# Trying side-chain replacements in a minibinder against a DUF1851 protein

The target is a DUF1851 domain-containing protein from an unclassified Pseudoclavibacter.

Target sequence: MDDRYVLPGFVSSGGVVSKRARRRFRKVLPPGVLAWWGEFGQGVAFDGFLRLIDPLDGWMELVAQTAQTLGEVVPVATTAMGDVLAWQLENDGRGHLLLIDYRHGEIRTLASRDVDYFAKDLRDEPDSMQQAEELGWSPFPEAVERLGVPGFDECFGYVPILAAGGPEDVSHLQRLDMRTHLLIIAEFAGPAKW

Starting binder sequence: SKDRREAFKKFLERLKERFPDFYIAFFDYSSNNSDDDDFVFDFDGGFSGVVRLFPFSKDDPSYREFFKELLKQLKGFFEFLEEEEEE

Here is the predicted structure of the unmutated complex.
């Protein structure tokens, strides 16, 4: 495994990524994602913060219902804070890693065209806290201390949701079923937008 | 406040539109009933009541998970509104 693709503390959950997803996306995903699918499959890394998923296990349908992306995207990971990380292909064979921030109803480009280094950057530059705070990730350690690590199908989510006027305060986070939580946010506030 | 009451009414209307297979009922329980499936609210200006969600025709586990969180969100929303009004 290229050092760029190491996933600290990976624990398998949800099984392998389906053959159908690997066949459909093998020509469009970056080598790092394909290496993760081959070496690890679905599961959790980074002390439960990052979760690798199968885009065809309902995630593409969920994103289509809950976010106004610019065309089709390939969901490849989630965060324990309730984000979906999705790959968007450009015409020149490159792409962008998108973050769908359901807490704030926003879609943004998370990384440059060299997104293959995303996991390496997260591992090696934890002082990117400034970026993590801008992405709403900074409450994760305190939330884990109080609530435990969310499972593979769970996330931390605000109760009440921020779109309903709730405070963005770690004391209002709960462990919730992730797909359910994202549907509730999108139903209340509309789909996430650029 | 007034904006939060409107957000709640809008949320209830979206629920009724989104889930036509489920019965969403407004009950006047303002005086005496507390149940984990009930959500009591009492806004100034005479808008008060109880929200209860009933699955009509489905015993689908995914719908149960949805309504479990929906009740948490309703309870959290009203508790937050009461904190703001009491302070």
């Amino acid at each position: 495994m290229d050092d760029r693709y190491v996933l600290p503390g990976f624990v398998s959950s949800g099984g392998v990524v389906s053959k159908r997803a690997r066949r459909r996306f093998r020509k469009v995903l970056p080598p790092g994602v394909l290496a993760w699918w081959g070496e690890f499959g679905q599961g959790v890394a980074f002390d439960g913060f990052l979760r690798l998923i199968d885009p065809l296990d309902g995630w593409m349908e969920l994103v289509a219902q809950t976010a106004q992306t610019l065309g089709e995207v390939v969901p490849v990971a989630t965060t324990a804070m309730g984000d979906v990380l999705a790959w968007q292909l450009e015409n020149d064979g490159r792409g962008h890693l998108l973050l769908i921030d359901y807490r704030h109803g926003e879609i943004r480009t998370l990384a440059s065209r060299d997104v293959d280094y995303f996991a390496k950057d997260l591992r090696d530059e934890p002082d990117s806290m400034q970026q993590a705070e801008e992405l709403g990730w900074s409450p994760f350690p305190e939330a884990v201390e109080r609530l435990g690590v969310p499972g593979f199908d769970e996330c931390f989510g605000y109760v009440p949701i921020l779109a309903a006027g709730g405070p963005e305060d770690v004391s209002h986070l709960q462990r919730l079923d992730m797909r359910t939580h994202l549907l509730i946010i999108a139903e209340f506030a509309g789909p996430a937008k650029w | 406040s007034k904006d939060r009451r409107e957000a709640f009414k809008k949320f209830l209307e979206r629920l009724k539109e989104r889930f036509p297979d489920f019965y969403i009922a407004f009950f006047d329980y303002s005086s005496n009933n507390s149940d984990d499936d009930d959500f009591v609210f009492d806004f100034d200006g005479g808008f008060s009541g109880v929200v209860r969600l009933f699955p009509f025709s489905k015993d689908d586990p995914s719908y149960r998970e949805f309504f479990k969180e929906l009740l948490k969100q309703l309870k959290g929303f009203f508790e937050f509104l009461e904190e703001e009004e009491e302070e």

Every structure and every verdict on binding here is a computed prediction, untested by experiment.

## Trial 1: Position 77

The first replacement is F to V at position 77, in the binder's second helix, where the ring rests against target P160 and A164. In this model, the replacement appears to leave the binder worse at binding the target, so the starting sequence remains the working design.

V77 only grazes those two residues. Binder R4 gains a backbone hydrogen bond to target G165, while binder R14 loses contact with target F188. Valine is probably too short to cover the nonpolar patch.

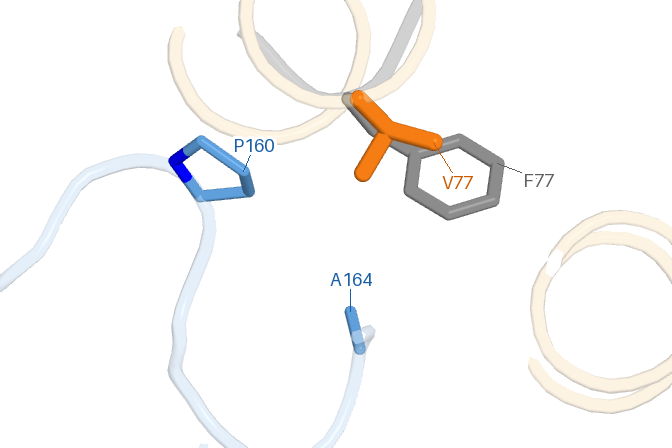
F to V at binder position 77 beside target P160 and A164, with the old side chain gray, the new one orange and target residues blue. Here and below, any dashes link polar atoms that lie close in one sampled model; the description keeps to bonds found in a majority of the models.

## Trial 2: Positions 70 and 80

This trial combines L to Q at position 70 with F to R at position 80, both in the second helix. L70 lightly brushes target I184, and F80 lies against target P160 and P167. Judged against the working design, the pair confers greatly diminished predicted binding and is dropped.

The variant cannot be placed reliably on the target. Both replacements put polar groups beside nonpolar surface, so either could be responsible.

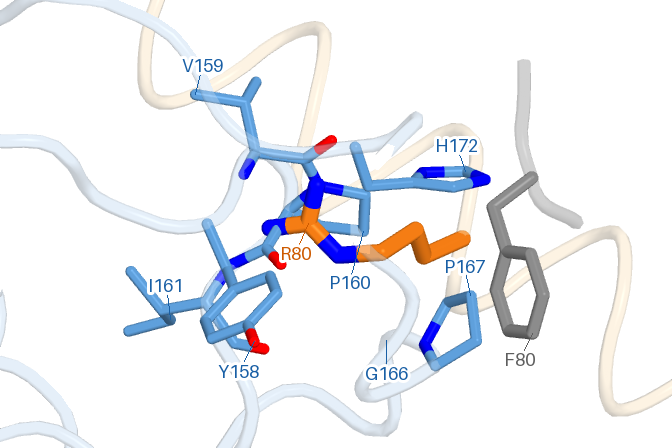
F to R at position 80, laid onto the earlier design's pose, near target P160, G166 and P167.

## Trial 3: Position 69

The replacement is E to N at position 69, in the second helix. E69 contacts target L176, H181 and I184, and hydrogen-bonds to both the side chain and backbone of H181. With asparagine in place, the binder is predicted to roughly match the working design, which keeps E69.

N69 instead hydrogen-bonds to target T180 and the backbone of D177, and a few contacts shift elsewhere. The new bonds may compensate for the old, suggesting that a negative charge is not essential here.

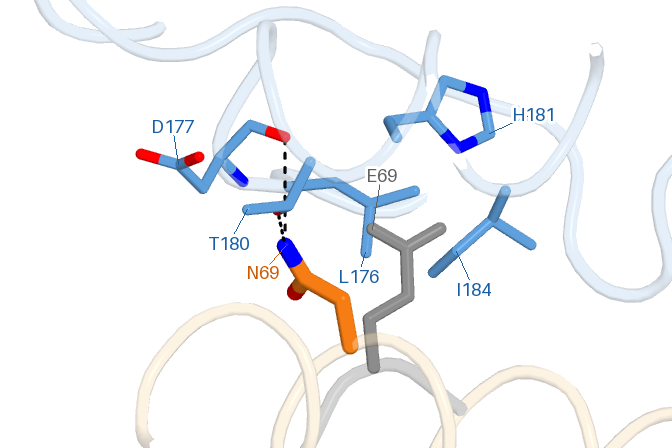
E to N at position 69, with target D177, T180 and H181.

## Trial 4: Position 69

Next comes E to R at position 69, replacing the same partner of target L176, H181 and I184. In this model, arginine appears to leave the binder far worse at binding, and E69 stays.

No dependable bound structure emerges. Since neutral asparagine is tolerated, the likely trouble is arginine's length or positive charge, more than the loss of the acid.

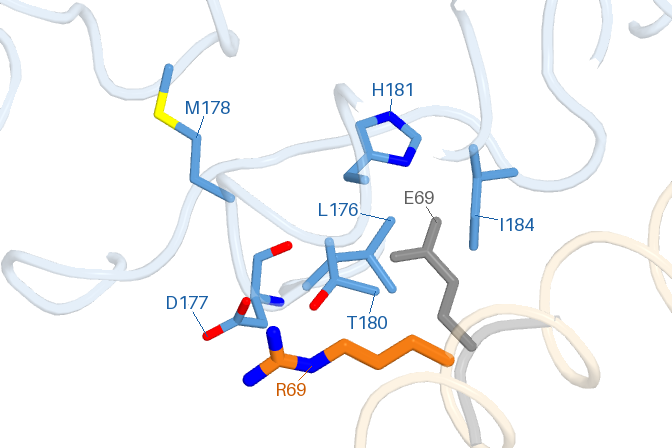
E to R at position 69, laid onto the earlier design's pose, among target L176, H181 and I184.

## Trial 5: Position 18

In the first helix, the replacement is R to K at position 18, where arginine leans against target E187. Judged against the working design, lysine confers essentially no change in predicted binding, so R18 is retained.

K18 touches target F188 instead. Binder E69 also shifts, exchanging contacts with the side chains of target H181 and I184 for contacts with D177 and T180. Lysine preserves a long, positively charged side chain, which may explain the tolerance.

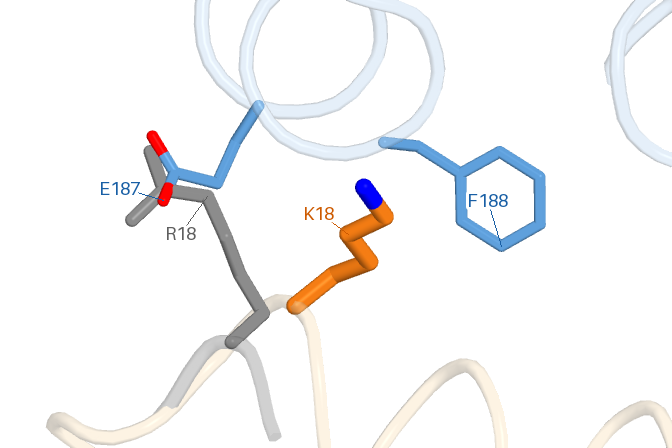
R to K at position 18, with the old binder laid onto the new pose, beside target E187 and F188.

## Trial 6: Position 76

This trial makes G to Y at position 76, in the second helix, where glycine just skims target V159 and P160. With tyrosine in place, the binder is predicted to underperform the working design by a wide margin, and G76 stays.

The modelled binding position becomes uncertain. A light contact need not mean spare room: glycine may let the helix approach the target loop more closely than a ring would allow.

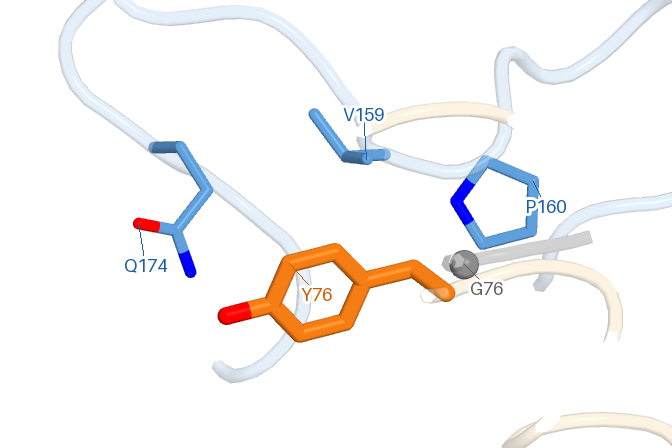
G to Y at position 76, near target V159, P160 and Q174.

## Trial 7: Position 76

The same glycine, facing target V159 and P160, now undergoes G to V at position 76. In this model, valine appears to make the binder much worse at binding, so it is discarded.

Again the complex has no trustworthy arrangement. Valine is far smaller than tyrosine, which suggests very little clearance, although its branching close to the backbone is also awkward in a helix.

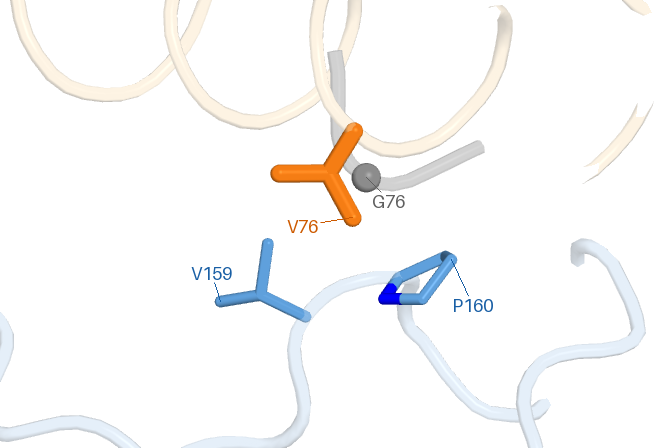
G to V at position 76, facing target V159 and P160.

## Trial 8: Positions 65 and 73

The replacements are E to D at position 65 and Q to S at position 73, both in the second helix. E65 sits near the similarly charged target D177. Q73 hydrogen-bonds to the backbone of target Y158 and I161 and lies against V159 and P160. Judged against the working design, the pair confers sharply diminished predicted binding and is set aside.

The binder finds no convincing placement. Serine is probably too short to make glutamine's bonds, but the effect of D65 cannot be separated out.

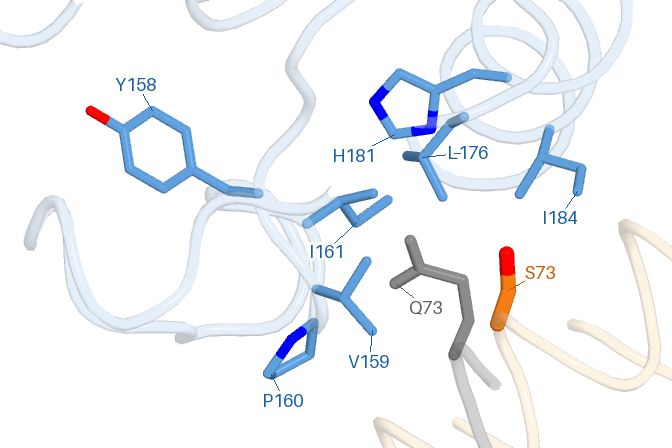
Q to S at position 73, beside target Y158, V159, P160 and I161.

## Trial 9: Position 76

Here the replacement is G to F at position 76, the glycine lying just off target V159 and P160. With phenylalanine in place, the binder is expected to fall far short of the working design, which is unchanged.

Its position on the target is unresolved. Phenylalanine lacks tyrosine's hydroxyl yet fares similarly, pointing to bulk as the likely problem.

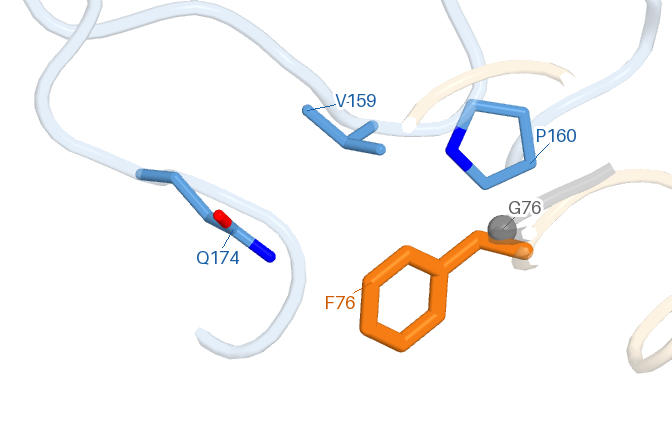
G to F at position 76, near target V159, P160 and Q174.

## Trial 10: Positions 18 and 76

This trial pairs R to H at position 18 with G to M at position 76. R18 contacts target E187, while G76 grazes target V159 and P160. In this model, the pair appears to leave the binder worse at binding, and neither replacement is kept.

There is no reliable complex to inspect. The decline is milder than with the other replacements of G76, perhaps because methionine can bend aside, but histidine's contribution is unknown.

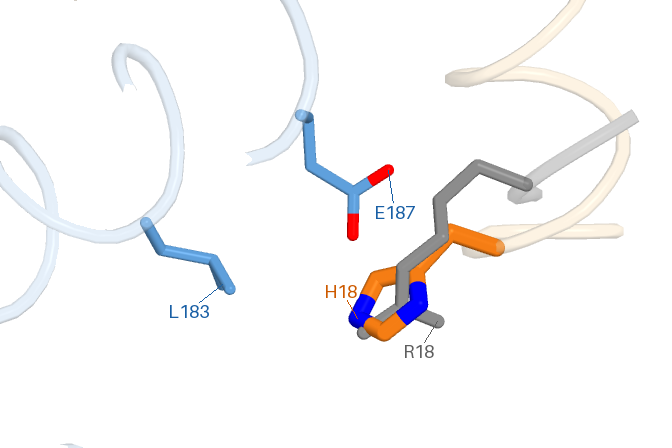
R to H at position 18, near target L183 and E187.

## Trial 11: Position 73

The replacement is Q to D at position 73, removing the amide that bonds to the backbone of target Y158 and I161. Judged against the working design, aspartate confers much weaker predicted binding, so Q73 stays.

No well-defined bound arrangement is found. Glutamine both donates and accepts hydrogen bonds, whereas charged aspartate only accepts and is shorter. It probably cannot satisfy the same backbone groups.

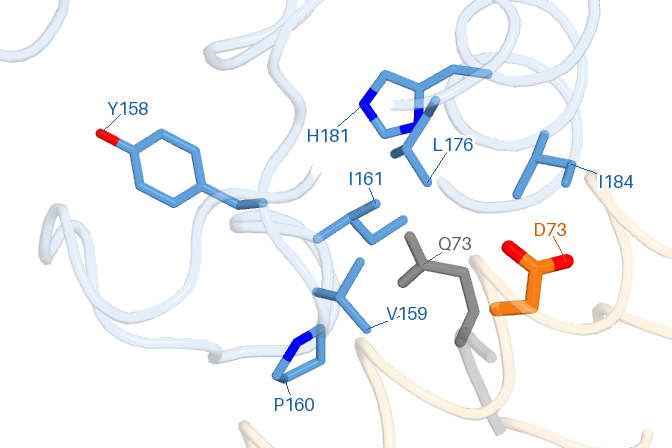
Q to D at position 73, laid onto the earlier design's pose, beside target Y158, P160 and I161.

## Trial 12: Position 73

Now Q to I at position 73 replaces the glutamine that rests on target V159 and P160 and bonds to the flanking backbone. With isoleucine in place, the binder is predicted to trail the working design badly, and the replacement is dropped.

The placement is again unreliable. Isoleucine offers nonpolar surface but no side-chain hydrogen bonds, so it would likely cover the target's backbone groups without giving them partners.

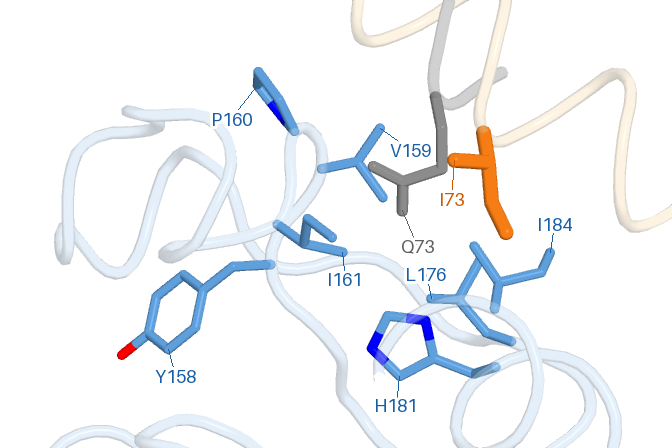
Q to I at position 73, beside target Y158, V159, P160 and I161.

## Trial 13: Position 66

The replacement is F to I at position 66, in the second helix, where the ring presses against target T180 and I184. In this model, isoleucine appears to leave the binder far better at binding, and this variant becomes the working design.

I66 keeps the contact with I184, and binder E65 now meets target T180. Binder R14 gains a hydrogen bond to the backbone of target F188. The smaller, still nonpolar side chain may let both helices settle more snugly against the target.

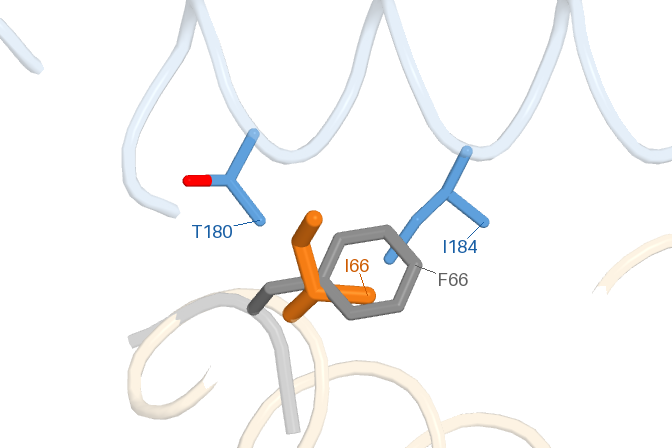
F to I at position 66, with target T180 and I184.

## Trial 14: Position 14

In the first helix, R to Y at position 14 replaces an arginine that lies against target F188 and bonds to its backbone. Judged against the working design, tyrosine confers greatly diminished predicted binding, so R14 remains.

Y14 keeps both interactions. Binder I66 gains contact with target T180, and binder F77 loses target A164. These small shifts do not explain so large a decline.

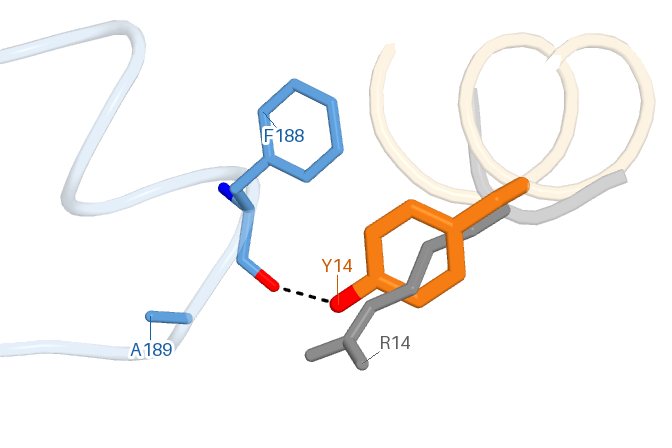
R to Y at position 14, beside target F188 and A189.

## Trial 15: Positions 69 and 72

The replacements are E to K at position 69 and K to R at position 72, both in the second helix. E69 bonds to target H181, while K72 only brushes target V159, Q174, R175 and L176. With both in place, the binder is predicted to perform far below the working design, and neither is adopted.

The variant has no credible docked position. The result echoes that of arginine at 69, suggesting that long positive side chains fit poorly there, though R72 may contribute.

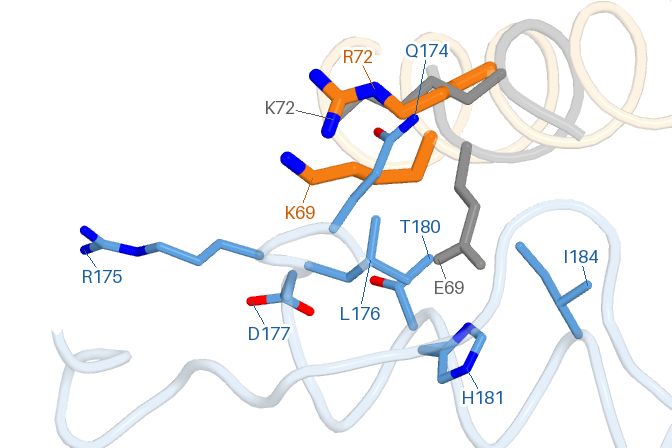
E to K at position 69 and K to R at position 72, near target Q174, R175, L176 and H181.

## Trial 16: Positions 72 and 82

This trial combines K to L at position 72 with E to K at position 82, both in the second helix. K72 loosely touches target V159 and Q174 through L176, and E82 makes no consistent target contact. In this model, the pair appears to leave the binder better at binding, and both replacements join the working design.

L72 nestles against target V159 and Q174, K82 still has no stable partner on the target, and binder E69 loses target L176. Leucine plausibly helps by covering nonpolar surface and removing a positive charge near target R175, but neither replacement is tried alone.

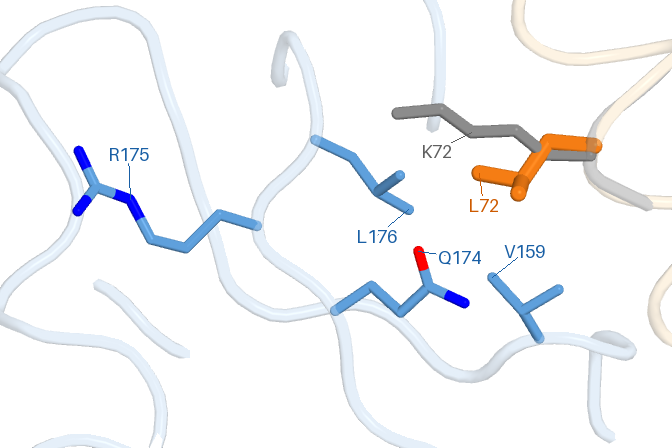
K to L at position 72, with target V159, Q174, R175 and L176.

## Trial 17: Positions 69 and 73

The replacements are E to Q at position 69 and Q to N at position 73. E69 bonds to target H181, and Q73 to the backbone of target Y158 and I161. Judged against the working design, the pair confers far poorer predicted binding and is not carried forward.

Q69 touches more target residues, bonding to the backbone of D177 and H181, but loses the bond to the H181 side chain. N73 keeps only the I161 bond. Binder R18 and F19 lose target F188, and binder I66 trades target I184 for T180. Asparagine's shorter reach would fit the earlier results at 73, although Q69 may share responsibility.

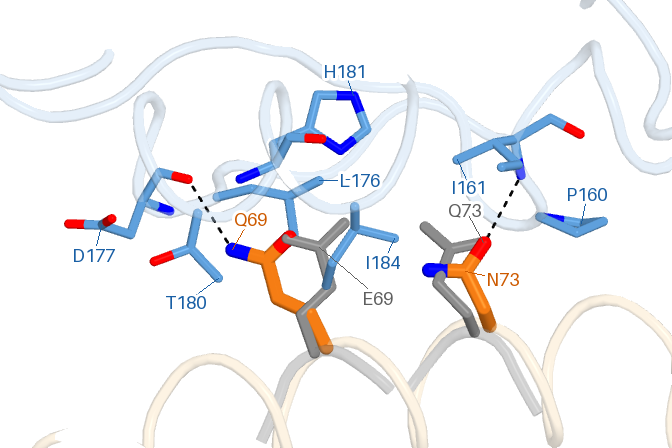
E to Q at position 69 and Q to N at position 73, with target I161, D177 and H181.

## The final design

The best design comes from trial 16 and carries F to I at position 66, K to L at position 72 and E to K at position 82. It is predicted to bind far better than the starting binder, with a confidently modelled interface.

Final binder sequence: SKDRREAFKKFLERLKERFPDFYIAFFDYSSNNSDDDDFVFDFDGGFSGVVRLFPFSKDDPSYREIFKELLLQLKGFFEFLKEEEEE

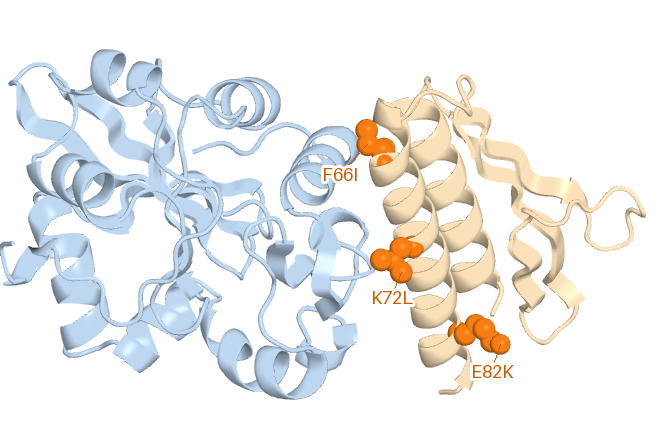
The whole final complex, with the target pale blue, the binder pale orange and the side chains that differ from the start as orange spheres.

## What this target wants from a binder

Along the target loop from Y158 to I161, the predictions favor glutamine at binder position 73, with the reach and amide to make two backbone hydrogen bonds. They favor glycine at 76 and a large nonpolar side chain at 77, where phenylalanine covers target P160 and A164. Binder F80 extends that cover to target P167, and binder L72 meets target V159, though both positions are changed only in pairs.

Against the target helix bearing I184, the predictions favor compact, nonpolar isoleucine over phenylalanine at binder position 66, alongside L70. Binder position 69 accepts glutamate or asparagine as a hydrogen-bonding partner. Binder F11, R14, L15, R18 and F19 gather around target F188, with arginine preferred to tyrosine at 14 and either arginine or lysine tolerated at 18.

The predictions argue against added bulk at 76, shorter or nonpolar side chains at 73, long positive ones at 69, and shrinking the ring at 77 to valine.